The target was an ABM domain-containing protein from Nocardioides.

Target sequence: MMVRVWEYDVPEDSVADFERVYGADGAWAKLFSSSEGFEGTELFVSLSRPGHYLTVDRFQDEASWRRFQTDHRDAYLELDAASEGFTVSERELAGPDVG

Starting nanobody, numbered sequentially along the chain: QVQLQESGGGLVQAGGSLRLSCAASGGTIRNNILAWFRQAPGKAREFAAGIYRAGIRTDYEDSVKGRFTISRDNAKNTMYLQMNSLKPEDTAVYYCAAGDKIGGVNIDSERSYDYWGKGTQVTVSS

Computed backbone of the complex, before any changes:
Amino acid sequence: MMVRVWEYDVPEDSVADFERVYGADGAWAKLFSSSEGFEGTELFVSLSRPGHYLTVDRFQDEASWRRFQTDHRDAYLELDAASEGFTVSERELAGPDVG
Amino acid sequence: QVQLQESGGGLVQAGGSLRLSCAASGGTIRNNILAWFRQAPGKAREFAAGIYRAGIRTDYEDSVKGRFTISRDNAKNTMYLQMNSLKPEDTAVYYCAAGDKIGGVNIDSERSYDYWGKGTQVTVSS
Repeated sequence: MMVRVWEYDVPEDSVADFERVYGADGAWAKLFSSSEGFEGTELFVSLSRPGHYLTVDRFQDEASWRRFQTDHRDAYLELDAASEGFTVSERELAGPDVG
Repeated sequence: QVQLQESGGGLVQAGGSLRLSCAASGGTIRNNILAWFRQAPGKAREFAAGIYRAGIRTDYEDSVKGRFTISRDNAKNTMYLQMNSLKPEDTAVYYCAAGDKIGGVNIDSERSYDYWGKGTQVTVSS
């Protein structure tokens, strides 16, 4: 099992758009589901820090993630660019690319 | 493929300004995250400023916030660093970098970047 964990700070006026796009049924989860090994996305909000979120993306294994990276690069880049304005910060906390 | 070349470095008095350019050839950088790193004498290379693919979000190392501005012009395949209110501690070799990876690494990490320029010297005299 491979897990990617990201954290974000989201300005108040972008919270609705961010939650729609990054949530379990959002555009990111739908894009990741193009990989046969995608197992789901969870979205968490901090109870003490307004606008602070985590996403957890689950893949069967690292190979499933690497196939997604190869096969869906253009779609990823398009959604990434379209989503850039919803967040004021992002950071990958855990995953195969962090290290 | 992508080759990066910095320009605009030189000697400037403290309090002065410089604008660095990073021109790309051999491929487009429009889909890349872009950054400037710097290496002061006797120190490790460290992140200074980064700009994301759409050019909406930027990140800065704390010591340059408010003084440096990163920007990109995808039509000219070029990134810029406007450096104002320069201090002697800004003296360093400045490197531009472009990252082609998706789903990846953080903008302030050297491992995020696949292409590097050769660097341009910035010297700030007191």

Every structure and outcome here was computed, and none was confirmed by experiment.

The first trial gave mutant A54S/D100Q/G103F; predicted target binding was greatly diminished. In CDR3, neutral Gln100 lost the salt bridge that Asp100 had made with target Arg73. Phe103 lay against target Trp65, Gln69 and Tyr76, but gave up the glycine's backbone hydrogen bond to Tyr76. In CDR2, Ser54 added a hydrogen bond to target Glu84, while neighbouring Gly55 and Ile56 lost theirs. The new contacts apparently could not make up for the old.

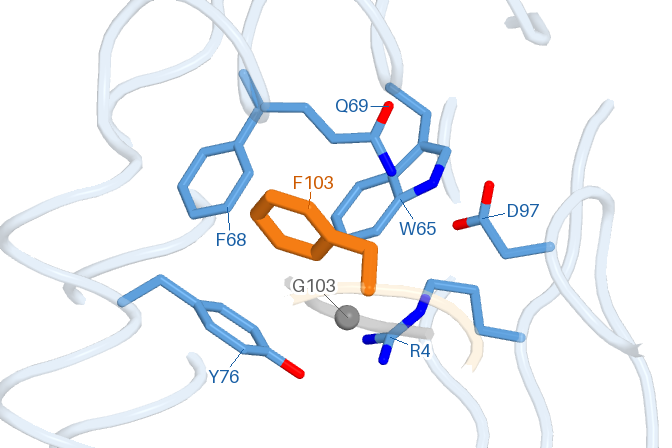
G103F near target Trp65, Gln69 and Tyr76, with the old side chain gray, the new one orange and target residues blue. In every panel, a dashed line is a polar contact in that particular model; the discussion ignores those that don't recur across predictions.

Given R57G/I102R, predicted binding dropped steeply, and the binder could not be placed reliably. Arg57 had formed a salt bridge with target Glu90 and hydrogen bonds with Glu84 and Thr87. Ile102 had rested on the target helix at Gln69, Arg73, Tyr76 and Leu77. Removing the first side chain, or putting a positive charge beside Arg73 with the second, could each have been costly.

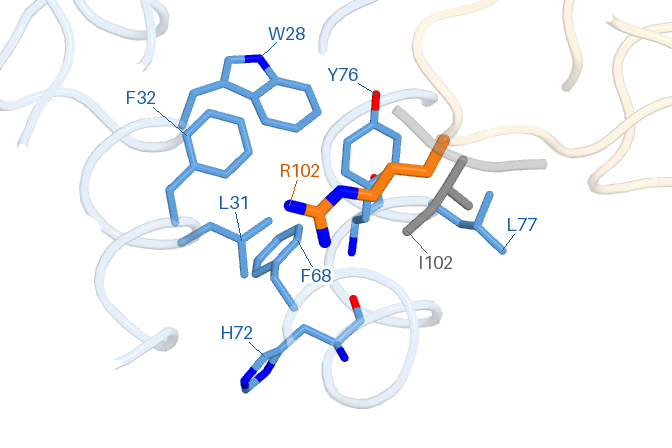
I102R laid onto the earlier design's pose, near target Phe68, Tyr76 and Leu77.

Upon Y52N/G103V/D108W, the complex was predicted to form far less readily, again without a trustworthy arrangement. Tyr52 had leaned on target Glu84 and Glu90, Gly103 had bonded to Tyr76, and Asp108 had paired with Arg91. Tryptophan cannot replace that charge pairing, though it may not have been the only problem.

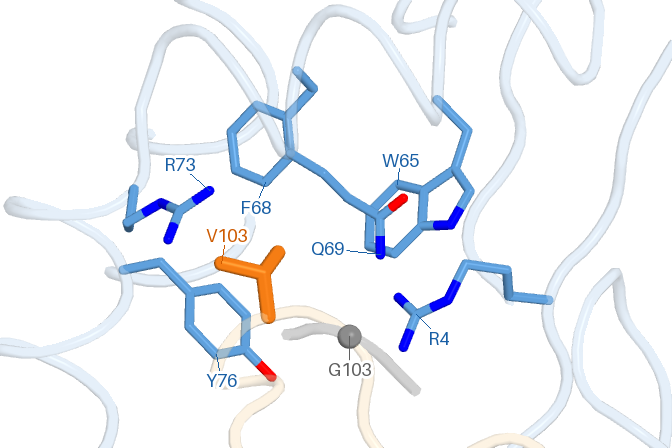
G103V near target Trp65, Gln69 and Tyr76.

Next came mutant Y52L/I102L/V105P; modelled binding was diminished. Leu52 reached target Glu84 but not Glu90, and the binder's Arg57 lost its salt bridge to Glu90 while gaining a bond to the Val88 backbone. Leu102 kept the helix packing without the backbone bond to target Gln69, and Pro105, like the valine, only grazed Glu92. The loosening around Glu90 was one plausible cause.

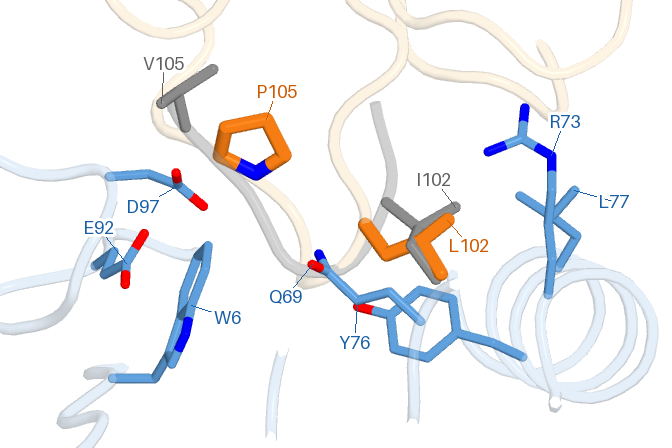
I102L and V105P with target Gln69, Tyr76, Leu77 and Glu92.

With N31D/D100G/S109E, predicted binding rose. In CDR3, Glu109 formed a salt bridge with target Arg91, where serine had made no lasting contact. Gly100 gave up the salt bridge to target Arg73 but kept the backbone bond, and Gly103 gained one to target Arg4. In CDR1, Asp31 sat against target Leu77 as asparagine had. A further acid beside Arg91 may have helped, although it was not tested alone. All three substitutions were carried forward as the best design so far.

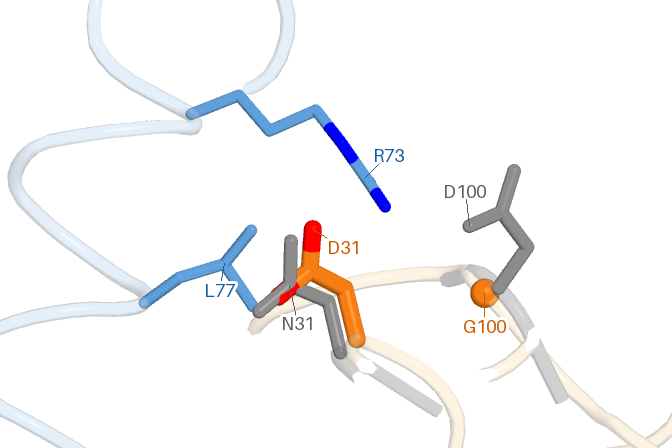
D100G and N31D with target Arg73 and Leu77.

Upon Y52W/I56V, the complex was expected to form less readily than with that design. Trp52 covered the same target glutamates as tyrosine. The shorter Val56 kept its backbone bond to target Glu84 but no longer reached Gly85, so either the lost packing or the bulkier ring might have been responsible.

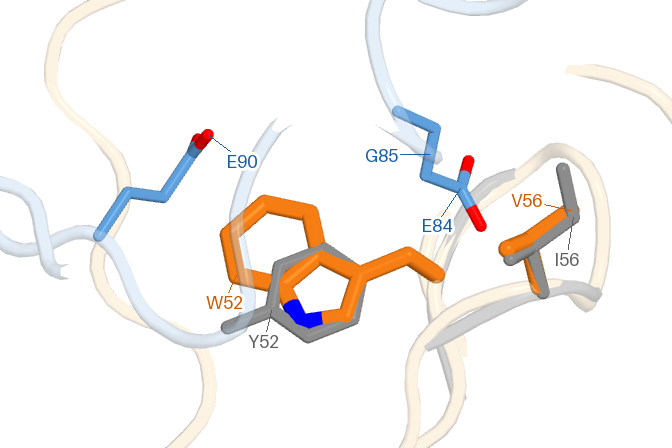
I56V and Y52W with target Glu84, Gly85 and Glu90.

For mutant N32S/K101R/V105I, predicted binding was roughly preserved. Position 32 in CDR1 stayed clear of the target, Arg101 merely brushed target Arg73, and Ile105 remained at the fringe of Trp6 and Glu92. The binder's backbone traded a bond from Gly103 to target Arg4 for one from Gly104 to Glu92. These peripheral side chains seemed to matter little, and the changes were not kept.

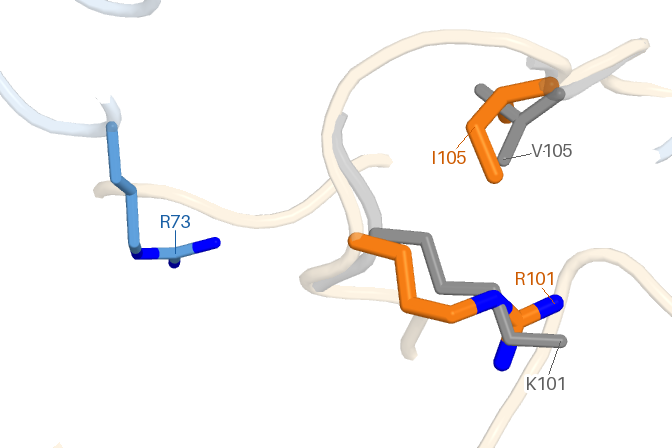
V105I and K101R with target Arg73.

Given K101R/I102V, computed binding stayed about level. Arg101, replacing a lysine with no stable contact, only skimmed target Asp97. Val102 held on to target Gln69, Arg73 and Tyr76 but fell short of Leu77, and Gly100 lost its bond to Arg73. A smaller branched hydrophobe thus appeared tolerable, but the best design so far was unchanged.

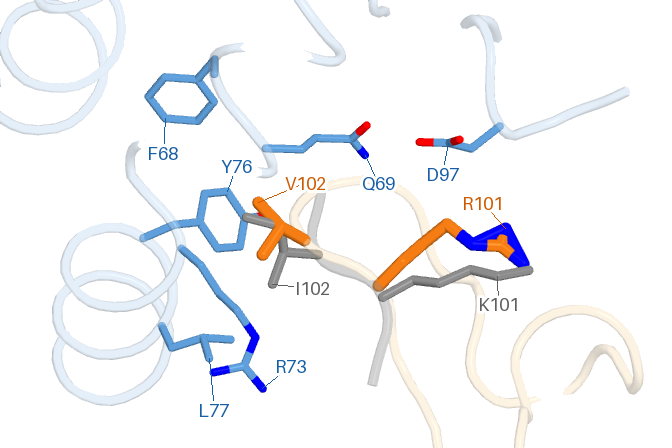
I102V and K101R with target Gln69, Arg73, Tyr76, Leu77 and Asp97.

Upon G100T/G104P/N106I, the complex was predicted to form much less readily, and no dependable binding mode emerged. Asn106 had lain along the target strand at Arg91 and Glu92, hydrogen bonding to the Glu92 backbone, which an isoleucine side chain cannot do. Threonine and proline would also have restricted CDR3 where glycines had left it flexible.

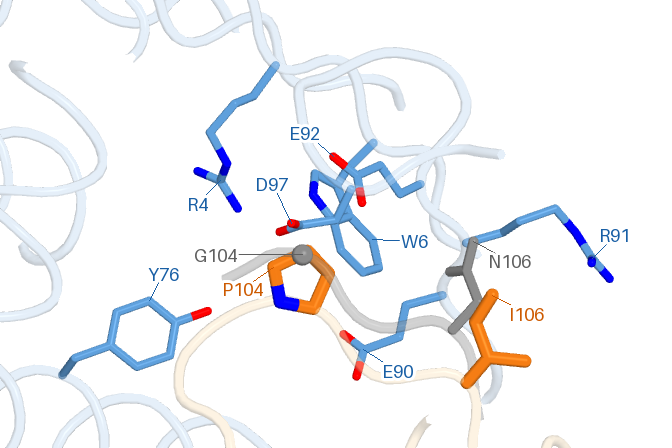
G104P and N106I with target Trp6, Arg91 and Glu92.

With mutant Y52G/I102L/E109D, expected binding was about preserved, and the design was not adopted. Gly52 scarcely reached target Glu84, and the shorter Asp109 lost the salt bridge to Arg91. Leu102 kept the helix packing and made a backbone bond to target Tyr76. Gly103 lost its bonds, while Gly104 gained one to target Glu92. Neither the Tyr52 ring nor the Glu109 bridge looked indispensable, although gains may have masked losses.

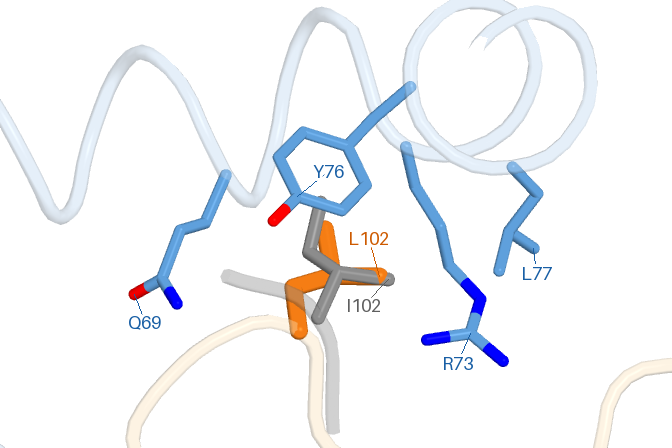
I102L with target Gln69, Arg73, Tyr76 and Leu77.

Given D31I/A54H/E109W, predicted binding fell sharply, leaving the binder's position uncertain. Ala54 had fitted against target Ala81 and Glu84, where histidine might have been too large. The other substitutions replaced acids facing target Leu77 and Arg91 with bulky hydrophobes, and the effects could not be separated.

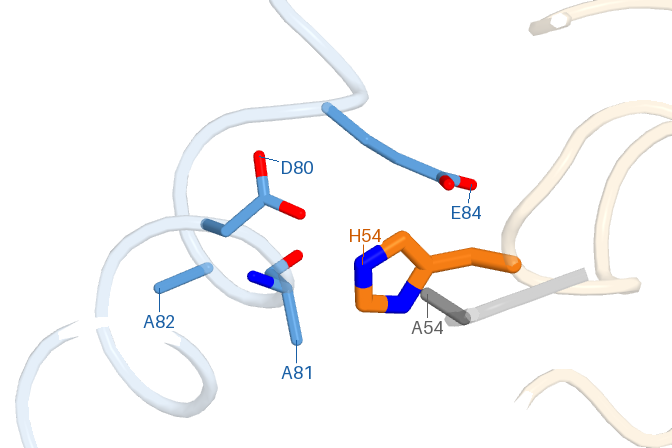
A54H near target Asp80, Ala81 and Glu84.

Upon G103P/G104I, the modelled complex formed far less readily. Pro103 met target Trp65 and Gln69 but lost the backbone bonds to Arg4 and Tyr76, and Ile104 found no stable partner. The binder's Ala54, Gly100 and Ile102 also lost contacts, suggesting that the loop needed its glycines to settle against the target.

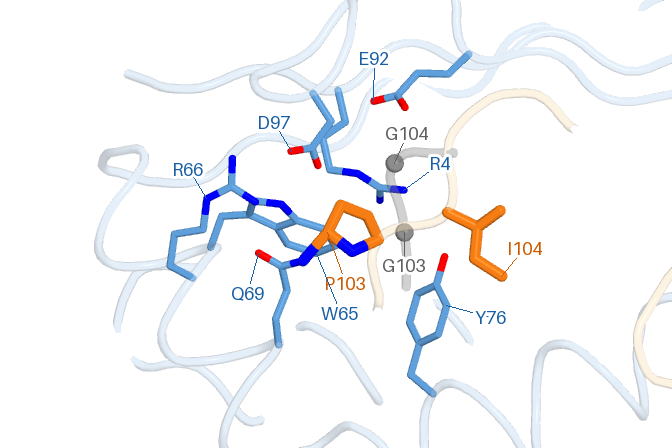
G103P and G104I with target Arg4, Trp65, Gln69 and Tyr76.

For mutant G104M/R111L, predicted binding was diminished. Met104 made only glancing contact with target Arg4, Trp6 and Glu92, while Leu111, further along CDR3, lost the arginine's hydrogen bond to the backbone of target Asp97. The added hydrophobic bulk seemed to buy little.

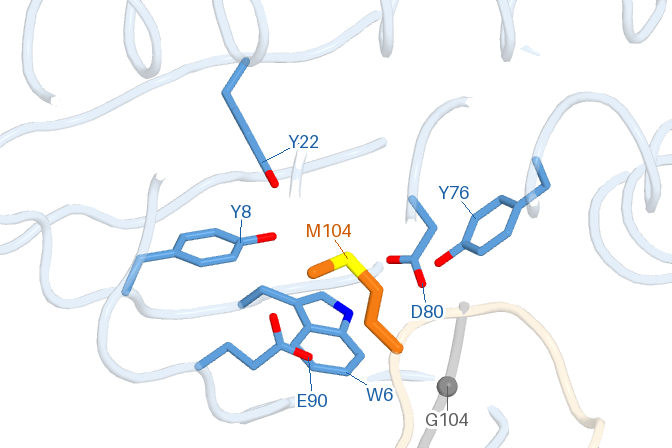
G104M, with the old binder laid onto the new pose, near target Trp6, Tyr76 and Glu90.

With I102P/G103S, computed binding dropped. Pro102 kept target Gln69 and Tyr76 but lost Arg73 and Leu77, and Ser103 lacked the glycine's backbone bonds. The links from Gly100 to target Arg73 and from Glu109 to Arg91 also disappeared, consistent with a disturbance spreading along CDR3.

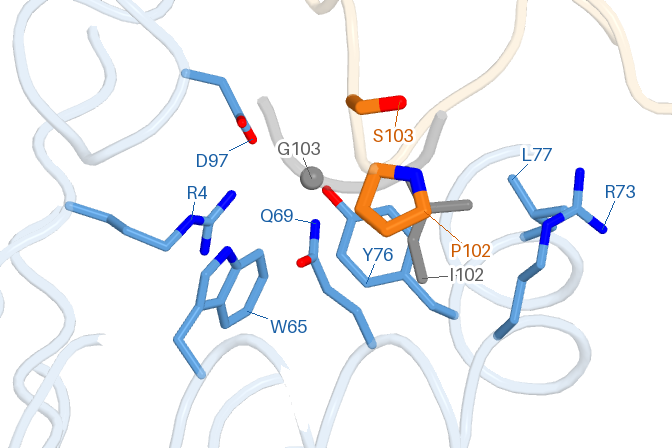
I102P and G103S with target Gln69, Arg73, Tyr76 and Leu77.

Upon I56P/R111K, the complex was expected to form less readily. Pro56, which has no backbone NH to donate, lost the hold on target Glu84 and Gly85. The binder's Tyr52 lost its packing and Arg53 its bond to Glu84, so CDR2 had probably shifted. Lys111 rested against target Asp97 without the former hydrogen bond.

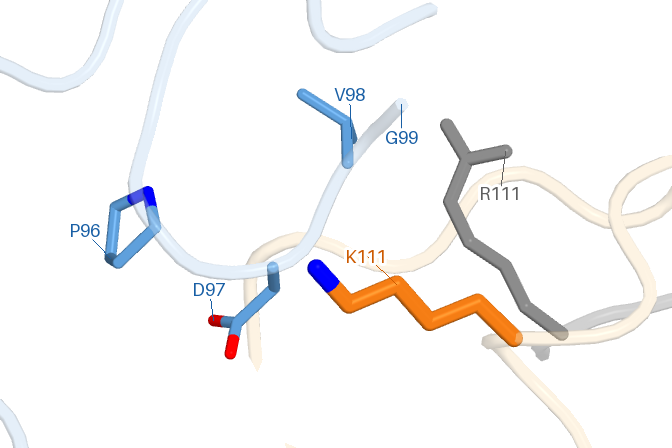
R111K with target Pro96, Asp97, Val98 and Gly99.

For mutant G99A/G100D, predicted binding was enhanced, and both substitutions were kept. The restored Asp100 exchanged a backbone bond for a salt bridge with target Arg73. Gly104 bonded to target Glu92, while Gly103 let go of Arg4 and Tyr76. Ala99, like the glycine, made no lasting contact, but may have steadied the loop. Since an earlier gain had come with the removal of Asp100, the salt bridge could not be credited alone.

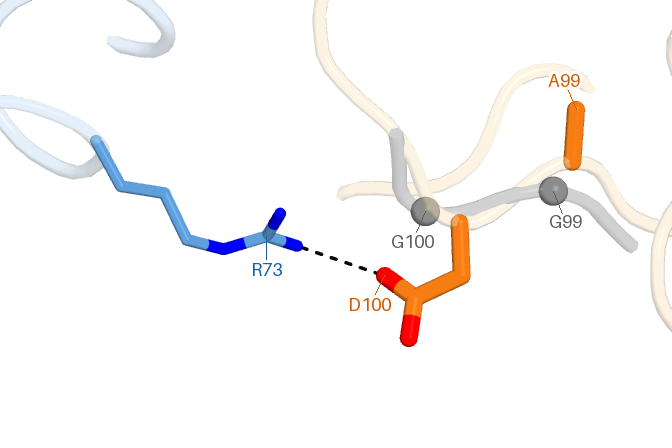
G100D and G99A with target Arg73.

This design was the best overall. It differed from the start by N31D/G99A/S109E and was predicted to bind far better, with a confidently modelled interface.

Its sequence: QVQLQESGGGLVQAGGSLRLSCAASGGTIRDNILAWFRQAPGKAREFAAGIYRAGIRTDYEDSVKGRFTISRDNAKNTMYLQMNSLKPEDTAVYYCAAADKIGGVNIDEERSYDYWGKGTQVTVSS

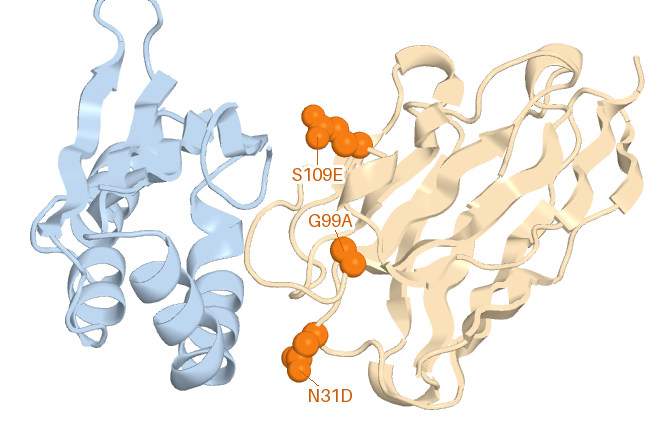
The whole final complex, with the target pale blue, the binder pale orange and the side chains that differ from the start as orange spheres.

Taken together, the predictions favored a CDR2 whose backbone, from positions 53 to 57, gripped target Glu84, with a small Ala54, Ile56 against Gly85, and Arg53 and Arg57 paired with target Asp80 and Glu90. In CDR3 they favored an aliphatic side chain at 102 on the helix around target Tyr76, glycines at 103 and 104, and Asn106 bonding to the Glu92 backbone. The best design also set acids opposite the target's arginines, Asp100 at Arg73 and Asp108 and Glu109 at Arg91.

Positions 32, 101 and 105 tolerated conservative changes. As far as combined substitutions could show, the predictions argued against proline at 56 or 102 to 104, larger residues at 54, 103 or 104, arginine at 102, stripping away Arg57, and tryptophan in place of the acids facing target Arg91.